Scientist: The target is a pyridoxamine 5'-phosphate oxidase family protein from Streptomyces, with this sequence: MKSDPAVTTPSSPAVSMPGRQMEELSADEALQLLGTVELGRIVFTRHALPAVRPVNHLLDAGDIIVQVQDGSTLAAVLAAQGDAGVVVAYEADVIDQGERLGWSVVATGYATVVTAPSEIERYGHLLQPWVEGTASGAIRIRPDIVTGFRLRESST

The starting binder is a 68-residue minibinder: MKELEDEVFAVEREVLRRGGVSPEGSRLSKEASAAYSYAKENGNEEAERRLREIKRKLEEFLERLDRQ

Here is the predicted structure of the unmutated complex.
């Protein structure tokens, strides 16, 4: 009897891309995903405006360690704050634009310059493959709030 | 020696990439850094032995992660 959906109604032609289901990630799951990639974006305030810089990172015991170049604006902002640090956001993602599947994570917390000599040497070694012998520093972000989402296919 | 150091570095980096929330991964990475420091100052068979031992520990940690 009827139930022929072949006709109908496409009020909009879209050739559509299928809708996706957005699943909220737990903080632990989101932070783990952030550790699986090496590039992200740090968001900070400069002259009362948001600034965004792509940087590379690693996780170490749940802290986000970010490589920065000496003399960069971000390094200068953090140096001026000393041990107090600056609140930043850090975002990383893997999203396939064609499939519209993947995940995105934002961590928010205080950022400070890494100053312990052994940690400067260690992180300089671990982050070296991205920097070609140019002197660079490292920043530690302690995540206070971690949120994220995953895009997945709709189950029906 | 330098090849061994490169091998240890590669495994250490993978440990942090996959186990970067783990206190054990962080502890192993710090042990590797201590072995590098020792090797830079001493360049001897003990340095080589320390590097091989930490490489083994790092590899075992990755294997445990893979079995999850």
């Amino acid at each position: 009897m009827k139930s022929d959906p072949a006709v109908t109604t496409p009020s909009s032609p879209a050739v559509s891309m299928p809708g996706r289901q957005m699943e909220e990630l737990s903080a632990d799951e989101a932070l783990q995903l952030l550790g699986t990639v090496e590039l992200g974006r740090i968001v900070f305030t400069r002259h009362a405006l948001p600034a965004v810089r792509p940087v590379n990172h690693l996780l170490d015991a749940g802290d986000i360690i970010v490589q920065v170049q000496d003399g960069s604006t971000l390094a200068a902002v953090l140096a001026a704050q000393g041990d107090a640090g600056v609140v930043v956001a850090y975002e990383a993602d893997v999203i396939d634009q064609g499939e519209r599947l993947g995940w995105s994570v934002v961590a928010t917390g205080y950022a400070t310059v890494v100053t312990a000599p052994s940690e400067i040497e260690r992180y300089g070694h671990l982050l070296q493959p991205w920097v070609e012998g140019t002197a660079s520093g490292a920043i530690r972000i302690r995540p206070d709030i971690v949120t994220g989402f995953r895009l997945r296919e709709s189950s029906t | 020696m330098k090849e061994l150091e490169d091998e240890v570095f590669a495994v250490e980096r993978e440990v942090l990439r996959r186990g970067g929330v783990s206190p054990e991964g962080s502890r192993l990475s710090k042990e590797a850094s201590a072995a590098y420091s020792y090797a830079k100052e001493n360049g001897n068979e003990e340095a080589e032995r320390r590097l091989r031992e930490i490489k083994r520990k790092l590899e075992e940690f990755l294997e445990r992660l893979d079995r999850q």

How does it sit?

Colleague: The structures are computed, as is every verdict on whether binding rises, falls or holds. The binder presents two helices and their connecting loop. Its first helix reaches the target's Gln32, Thr36, His125 and Leu126. The loop meets the target's Leu31, Ala61 and Gly62, and the second helix faces its Asp60, Ala61, Glu121, Arg122 and His125.

Scientist: What happens with Arg17His and Val21Ile together in the binder?

Colleague: Arg17 lies against the target's Thr36 and hydrogen-bonds to its backbone, while Val21, in the loop, touches the target's Leu31. This design falls far behind the start in the prediction, with no reliable placement on the target. Histidine may lack arginine's reach, or isoleucine may crowd the loop, but the effects cannot be separated.

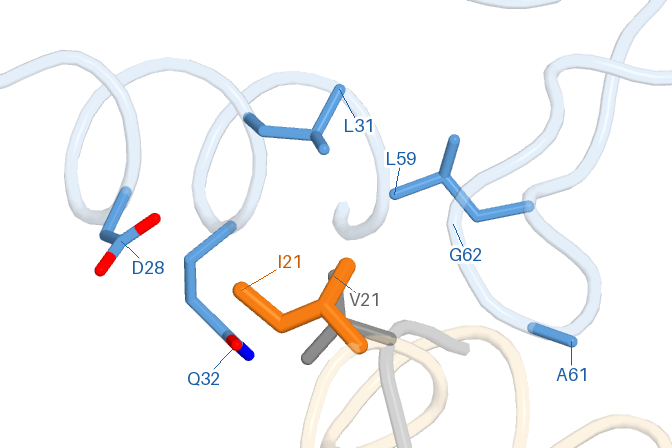
Val21Ile near the target's Leu31 and Gln32, with the old side chain gray, the new one orange and target residues blue. The close-ups each come from a single predicted structure, whose polar contacts are dashed; the discussion ignores those that don't recur across predictions.

Scientist: What about Arg13Val, in the first helix?

Colleague: Arg13 only grazes the target's Leu126. The substitution is predicted to be strongly deleterious, and the binder's position becomes uncertain. So faint a contact doesn't explain that, though valine is generally less comfortable in a helix than arginine.

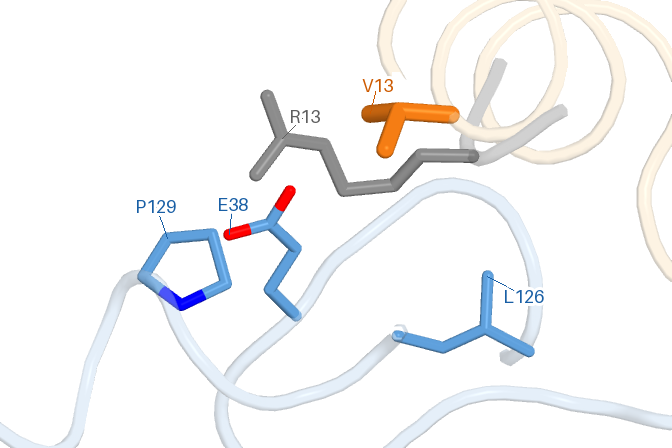
Arg13Val laid onto the earlier pose, near the target's Glu38, Leu126 and Pro129.

Scientist: And Gly20Leu, in the loop?

Colleague: The backbone of Gly20 hydrogen-bonds to the backbone of the target's Ala61 and Gly62. With leucine, the modelled interaction gets much weaker, and no dependable arrangement emerges. Such a close approach probably leaves little room for a side chain.

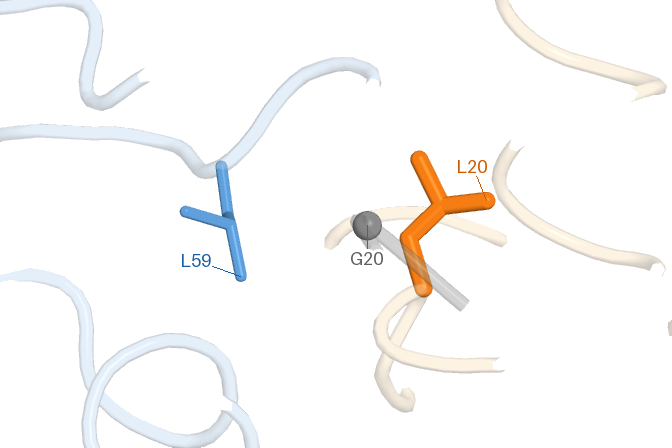
Gly20Leu beside the target's Leu59.

Scientist: Suppose Leu16Arg accompanies Gly20Arg.

Colleague: Leu16, in the first helix, rests against the target's Leu126, and Gly20 makes those backbone bonds. The pair underperforms badly in silico, leaving the complex poorly defined. Putting charge into a hydrophobic contact could be costly, but so could replacing the glycine.

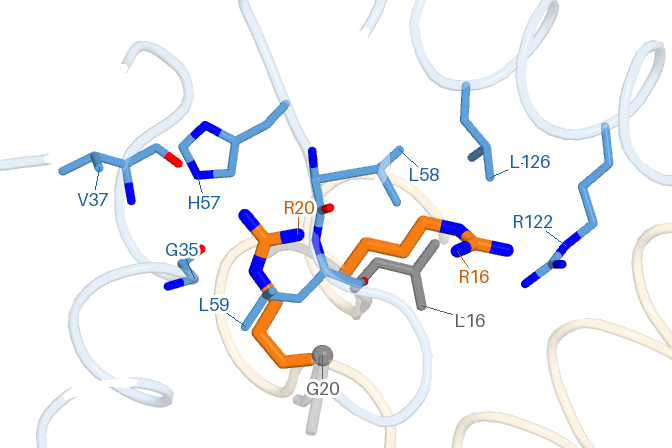
Leu16Arg and Gly20Arg laid onto the earlier pose, near the target's Leu58, Leu59, Arg122 and Leu126.

Scientist: How does Phe9Ser fare?

Colleague: Phe9 lays its ring from the first helix against the target's His125 and Leu126. The design comes out far behind in the prediction and has no convincing docked position. Small, polar serine presumably cannot cover the surface that the ring does.

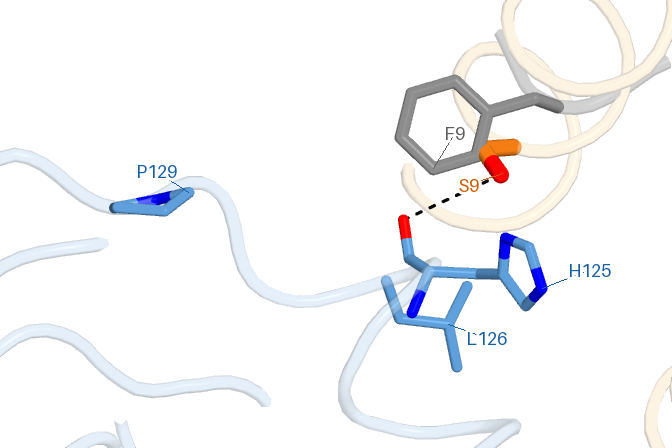
Phe9Ser near the target's His125, Leu126 and Pro129.

Scientist: What does Arg13Gln do in combination with Arg17Asp?

Colleague: Arg13 brushes the target's Leu126, and Arg17 bonds to the backbone of its Thr36. Together the substitutions make the modelled interaction much weaker, with no settled placement. Both remove positive charge near the target's Glu38, and aspartate could be repelled by it, although neither change is isolated.

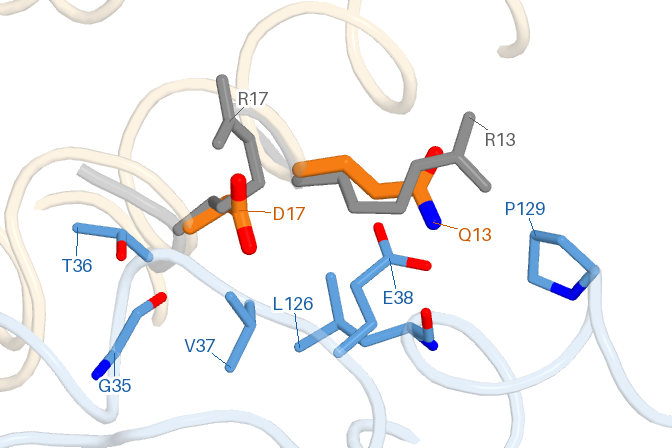
Arg13Gln and Arg17Asp laid onto the earlier pose, near the target's Thr36, Glu38 and Leu126.

Scientist: In the second helix, what about Ser26Ala with Tyr36Ser?

Colleague: Ser26 hydrogen-bonds to the target's Asp60 and touches its Ala61, while Tyr36 leans on its His125. This design plainly underperforms in silico, so the start remains the working design. Ala26 still touches Ala61 but has no hydroxyl for Asp60, and Ser36 makes no lasting contact. The salt bridge from the binder's Lys40 to the target's Glu121 also disappears. Any of these losses could contribute.

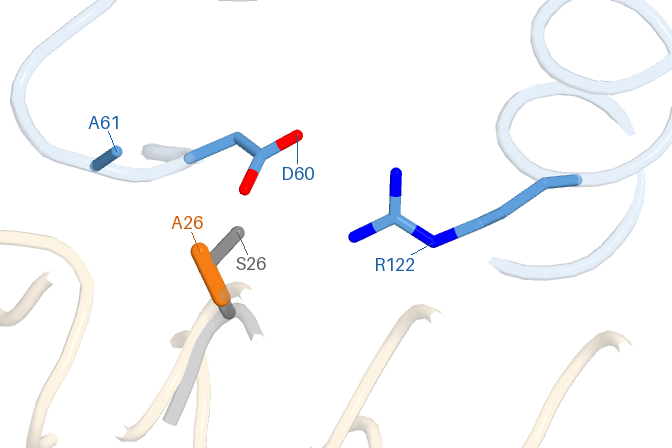
Ser26Ala beside the target's Asp60, Ala61 and Arg122.

Scientist: And Tyr36His by itself?

Colleague: It replaces the same ring that rests on the target's His125. The design comes out plainly ahead in the prediction and becomes the working design. His36 has no persistent target contact, so the benefit seems indirect. The binder's Arg13 now hydrogen-bonds to the backbone of His125 and lies against the target's Leu126, while the binder's Leu16 leaves Leu126. The smaller ring may let the binder settle differently. It also suggests that losing the tyrosine contact alone doesn't explain the previous result.

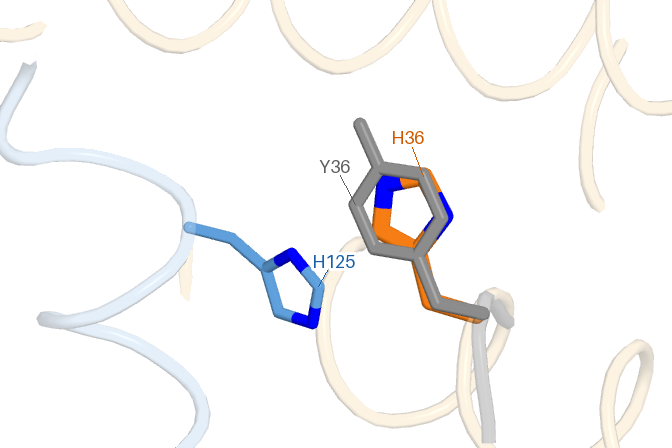
Tyr36His near the target's His125.

Scientist: With His36 in place, what do Ser22Asn and Lys40Arg do?

Colleague: Ser22, in the loop, skims the target's Ala61, and Lys40, in the second helix, forms a salt bridge with its Glu121. The pair is predicted to be plainly beneficial, and both are carried into the working design. Asn22 still only skims Ala61, and Arg40 keeps the bridge. The binder's Lys30 comes to rest against the target's Arg122, despite their like charges. Arginine's broad charged group may suit the glutamate, but these contacts don't clearly explain the gain, and neither substitution can take sole credit.

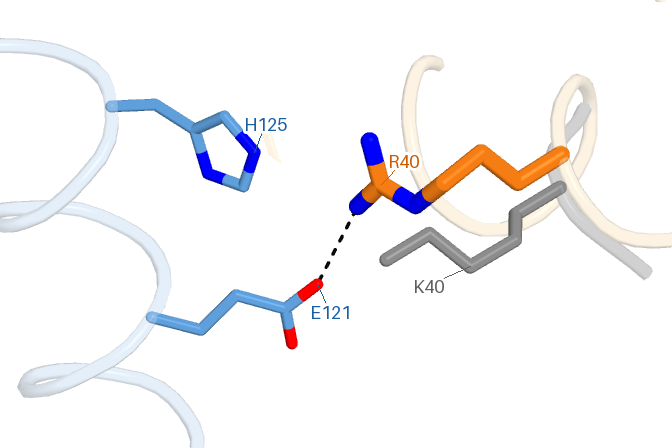
Lys40Arg near the target's Glu121 and His125.

Scientist: What happens with Gly20Asn and Lys30Arg?

Colleague: Gly20 still bonds to the backbone of the target's Ala61 and Gly62, and Lys30 lies against its Arg122. The modelled interaction gets much weaker than in the working design. Asn20 instead hydrogen-bonds to the backbone of the target's Gln32 and Gly35, touching Gly35 and Leu59. Arg30 forms a salt bridge with the target's Asp60 while staying near Arg122. These new contacts apparently cannot offset losing the loop's original bonds and another between the binder's Arg13 and the backbone of the target's Leu126.

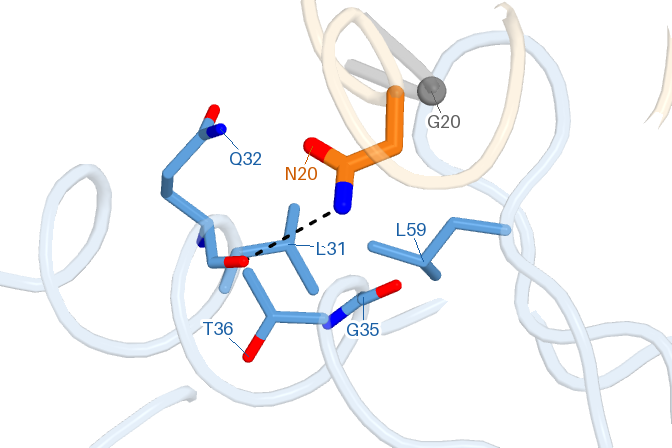
Gly20Asn among the target's Leu31, Gln32, Gly35 and Leu59.

Scientist: How about Arg13Glu with Ser33Ala?

Colleague: In the working design, Arg13 hydrogen-bonds to the backbone of the target's His125 and Leu126 and touches its Gln128. Ser33, in the second helix, meets its Arg122. The combination is predicted to be strongly deleterious, and the binder cannot be placed reliably. Glutamate cannot donate hydrogen bonds to backbone carbonyls as arginine can, a plausible cause, though Ser33Ala may share responsibility.

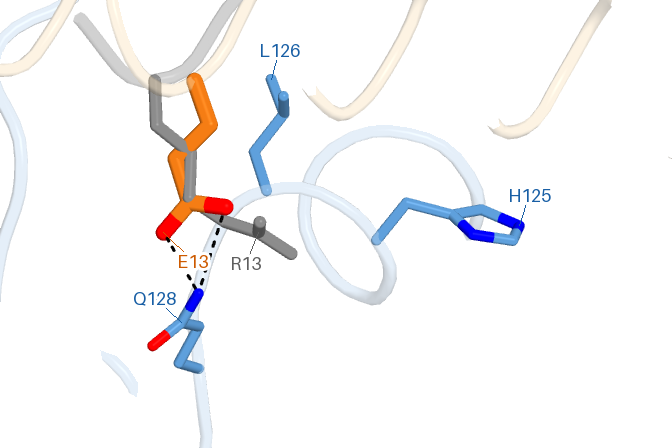
Arg13Glu near the target's His125, Leu126 and Gln128.

Scientist: And Phe9Ser paired with Arg13Tyr?

Colleague: Phe9 now rests on the target's His125, the same stretch whose backbone Arg13 engages. This design trails far behind in the prediction, without a trustworthy arrangement. A ring at position 13 apparently doesn't make up for losing one at position 9. Since Phe9Ser alone was already damaging in the starting design, this says little about tyrosine itself.

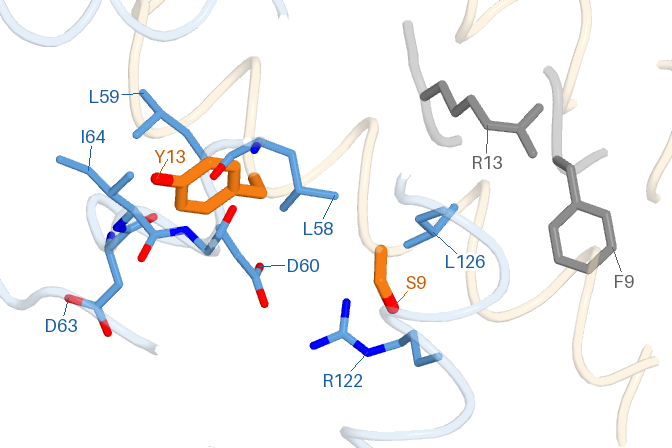
Phe9Ser and Arg13Tyr laid onto the earlier pose, with the target's Leu58, Asp60, Arg122 and Leu126.

Scientist: What does Ser29Asn do, in the second helix?

Colleague: Ser29 hydrogen-bonds to the target's Arg122. With asparagine, the design underperforms by a wide margin in silico. Asn29 makes only glancing contact with Arg122, and the binder's Lys30 loses touch with it too. Polarity alone seems insufficient, probably because the bond depends on a small hydroxyl in just that spot.

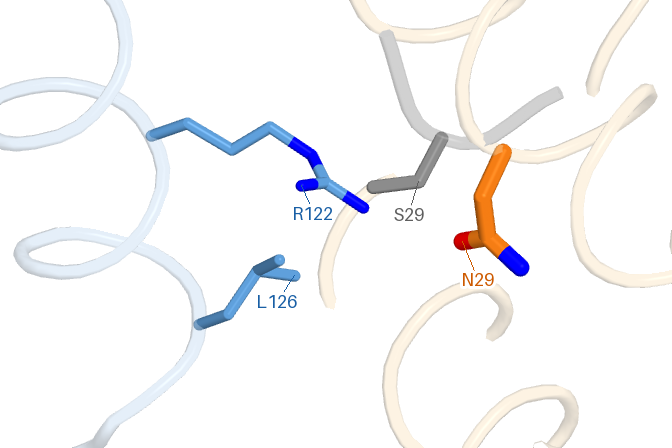
Ser29Asn near the target's Arg122 and Leu126.

Scientist: What about Gly20Ala?

Colleague: That adds just a methyl group where the loop bonds to the target's Ala61 and Gly62. The modelled interaction gets much weaker. Ala20 touches the target's Leu59, but the backbone bonds are gone, and the binder's Lys30 is no longer as close to the charge of the target's Arg122. Every replacement tried here fares poorly, suggesting that the loop needs glycine's small size or its unusual backbone freedom.

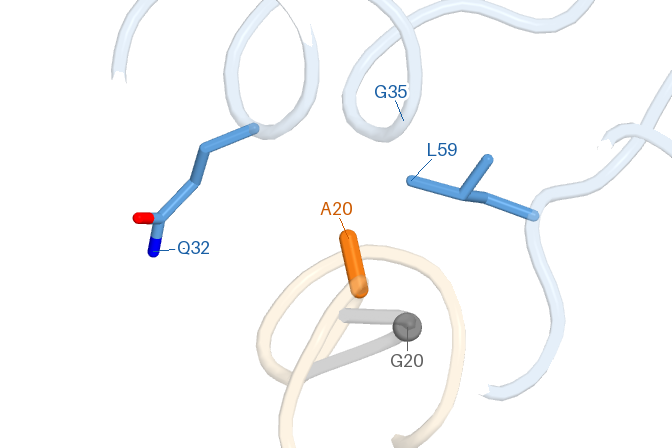
Gly20Ala near the target's Gln32, Gly35 and Leu59.

Scientist: And Lys30Arg on its own?

Colleague: Lys30 lies against the target's Arg122, positive charge beside positive charge. The substitution is predicted to be neutral, so the working design keeps lysine. Arg30 preserves both the contact and the like-charge pairing, suggesting that either long side chain serves. This points to Gly20Asn as the likely problem in the earlier pair.

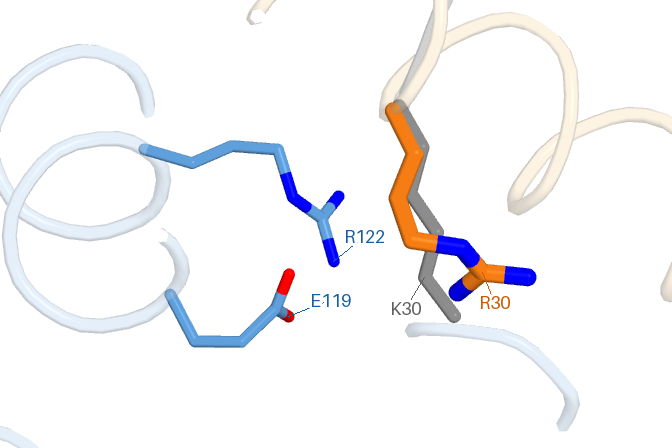
Lys30Arg near the target's Glu119 and Arg122.

Scientist: How does Ser29Val fare?

Colleague: It replaces the serine that hydrogen-bonds to the target's Arg122. The design lands far behind in the prediction, with its placement unresolved. Valine has no hydroxyl and adds branched bulk, so like asparagine it probably cannot reproduce serine's fit.

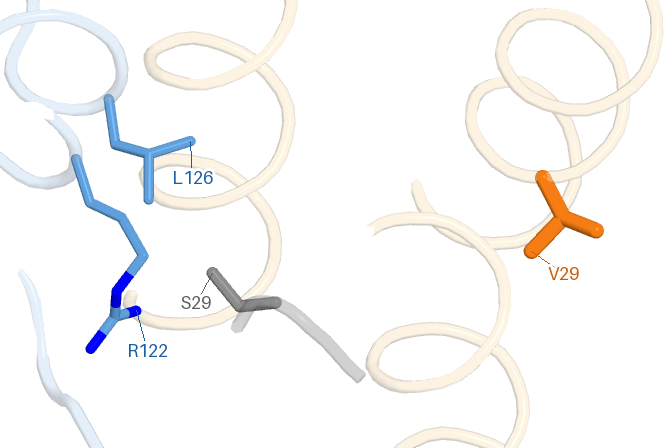
Ser29Val laid onto the earlier pose, near the target's Arg122 and Leu126.

Scientist: Which design is best overall?

Colleague: The one carrying Ser22Asn, Tyr36His and Lys40Arg. It far outperforms the start in silico, and its interface is predicted with confidence. Its sequence is: MKELEDEVFAVEREVLRRGGVNPEGSRLSKEASAAHSYARENGNEEAERRLREIKRKLEEFLERLDRQ

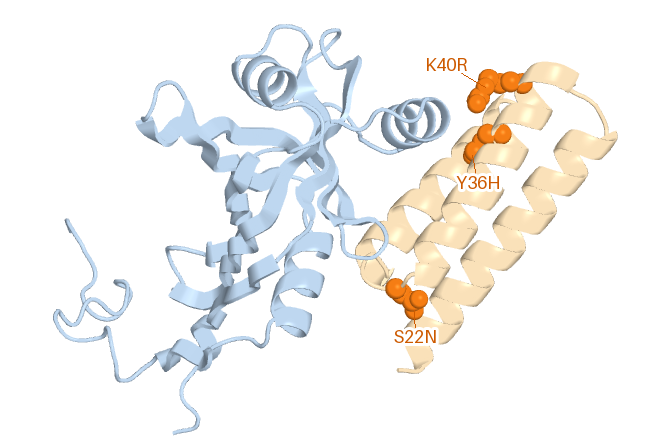
The whole final complex, with the target pale blue, the binder pale orange and side chains that differ from the start as orange spheres.

Scientist: So what does this target want from a binder?

Colleague: In the binder's first helix, the predictions favor a large hydrophobic ring at position 9 against the target's His125, and arginine at 13 to reach the backbone of His125 and Leu126. The best design also sets Leu16 against the target's Leu58, and Arg17 against its Thr36 with a salt bridge to Glu38, though those positions were only changed in pairs. In the loop, they favor glycine at 20, bonded to the backbone of the target's Ala61 and Gly62.

In the second helix, they favor serine at 29 for the target's Arg122, histidine over tyrosine at 36, and either lysine or arginine at 30. With less direct support, they favor Ser26 for the target's Asp60, and Arg40 for its Glu121, together with Asn22 in the loop. They weigh against any side chain at 20, extra bulk at 29, shrinking the ring at 9 to serine, and giving up the first helix's interface arginines.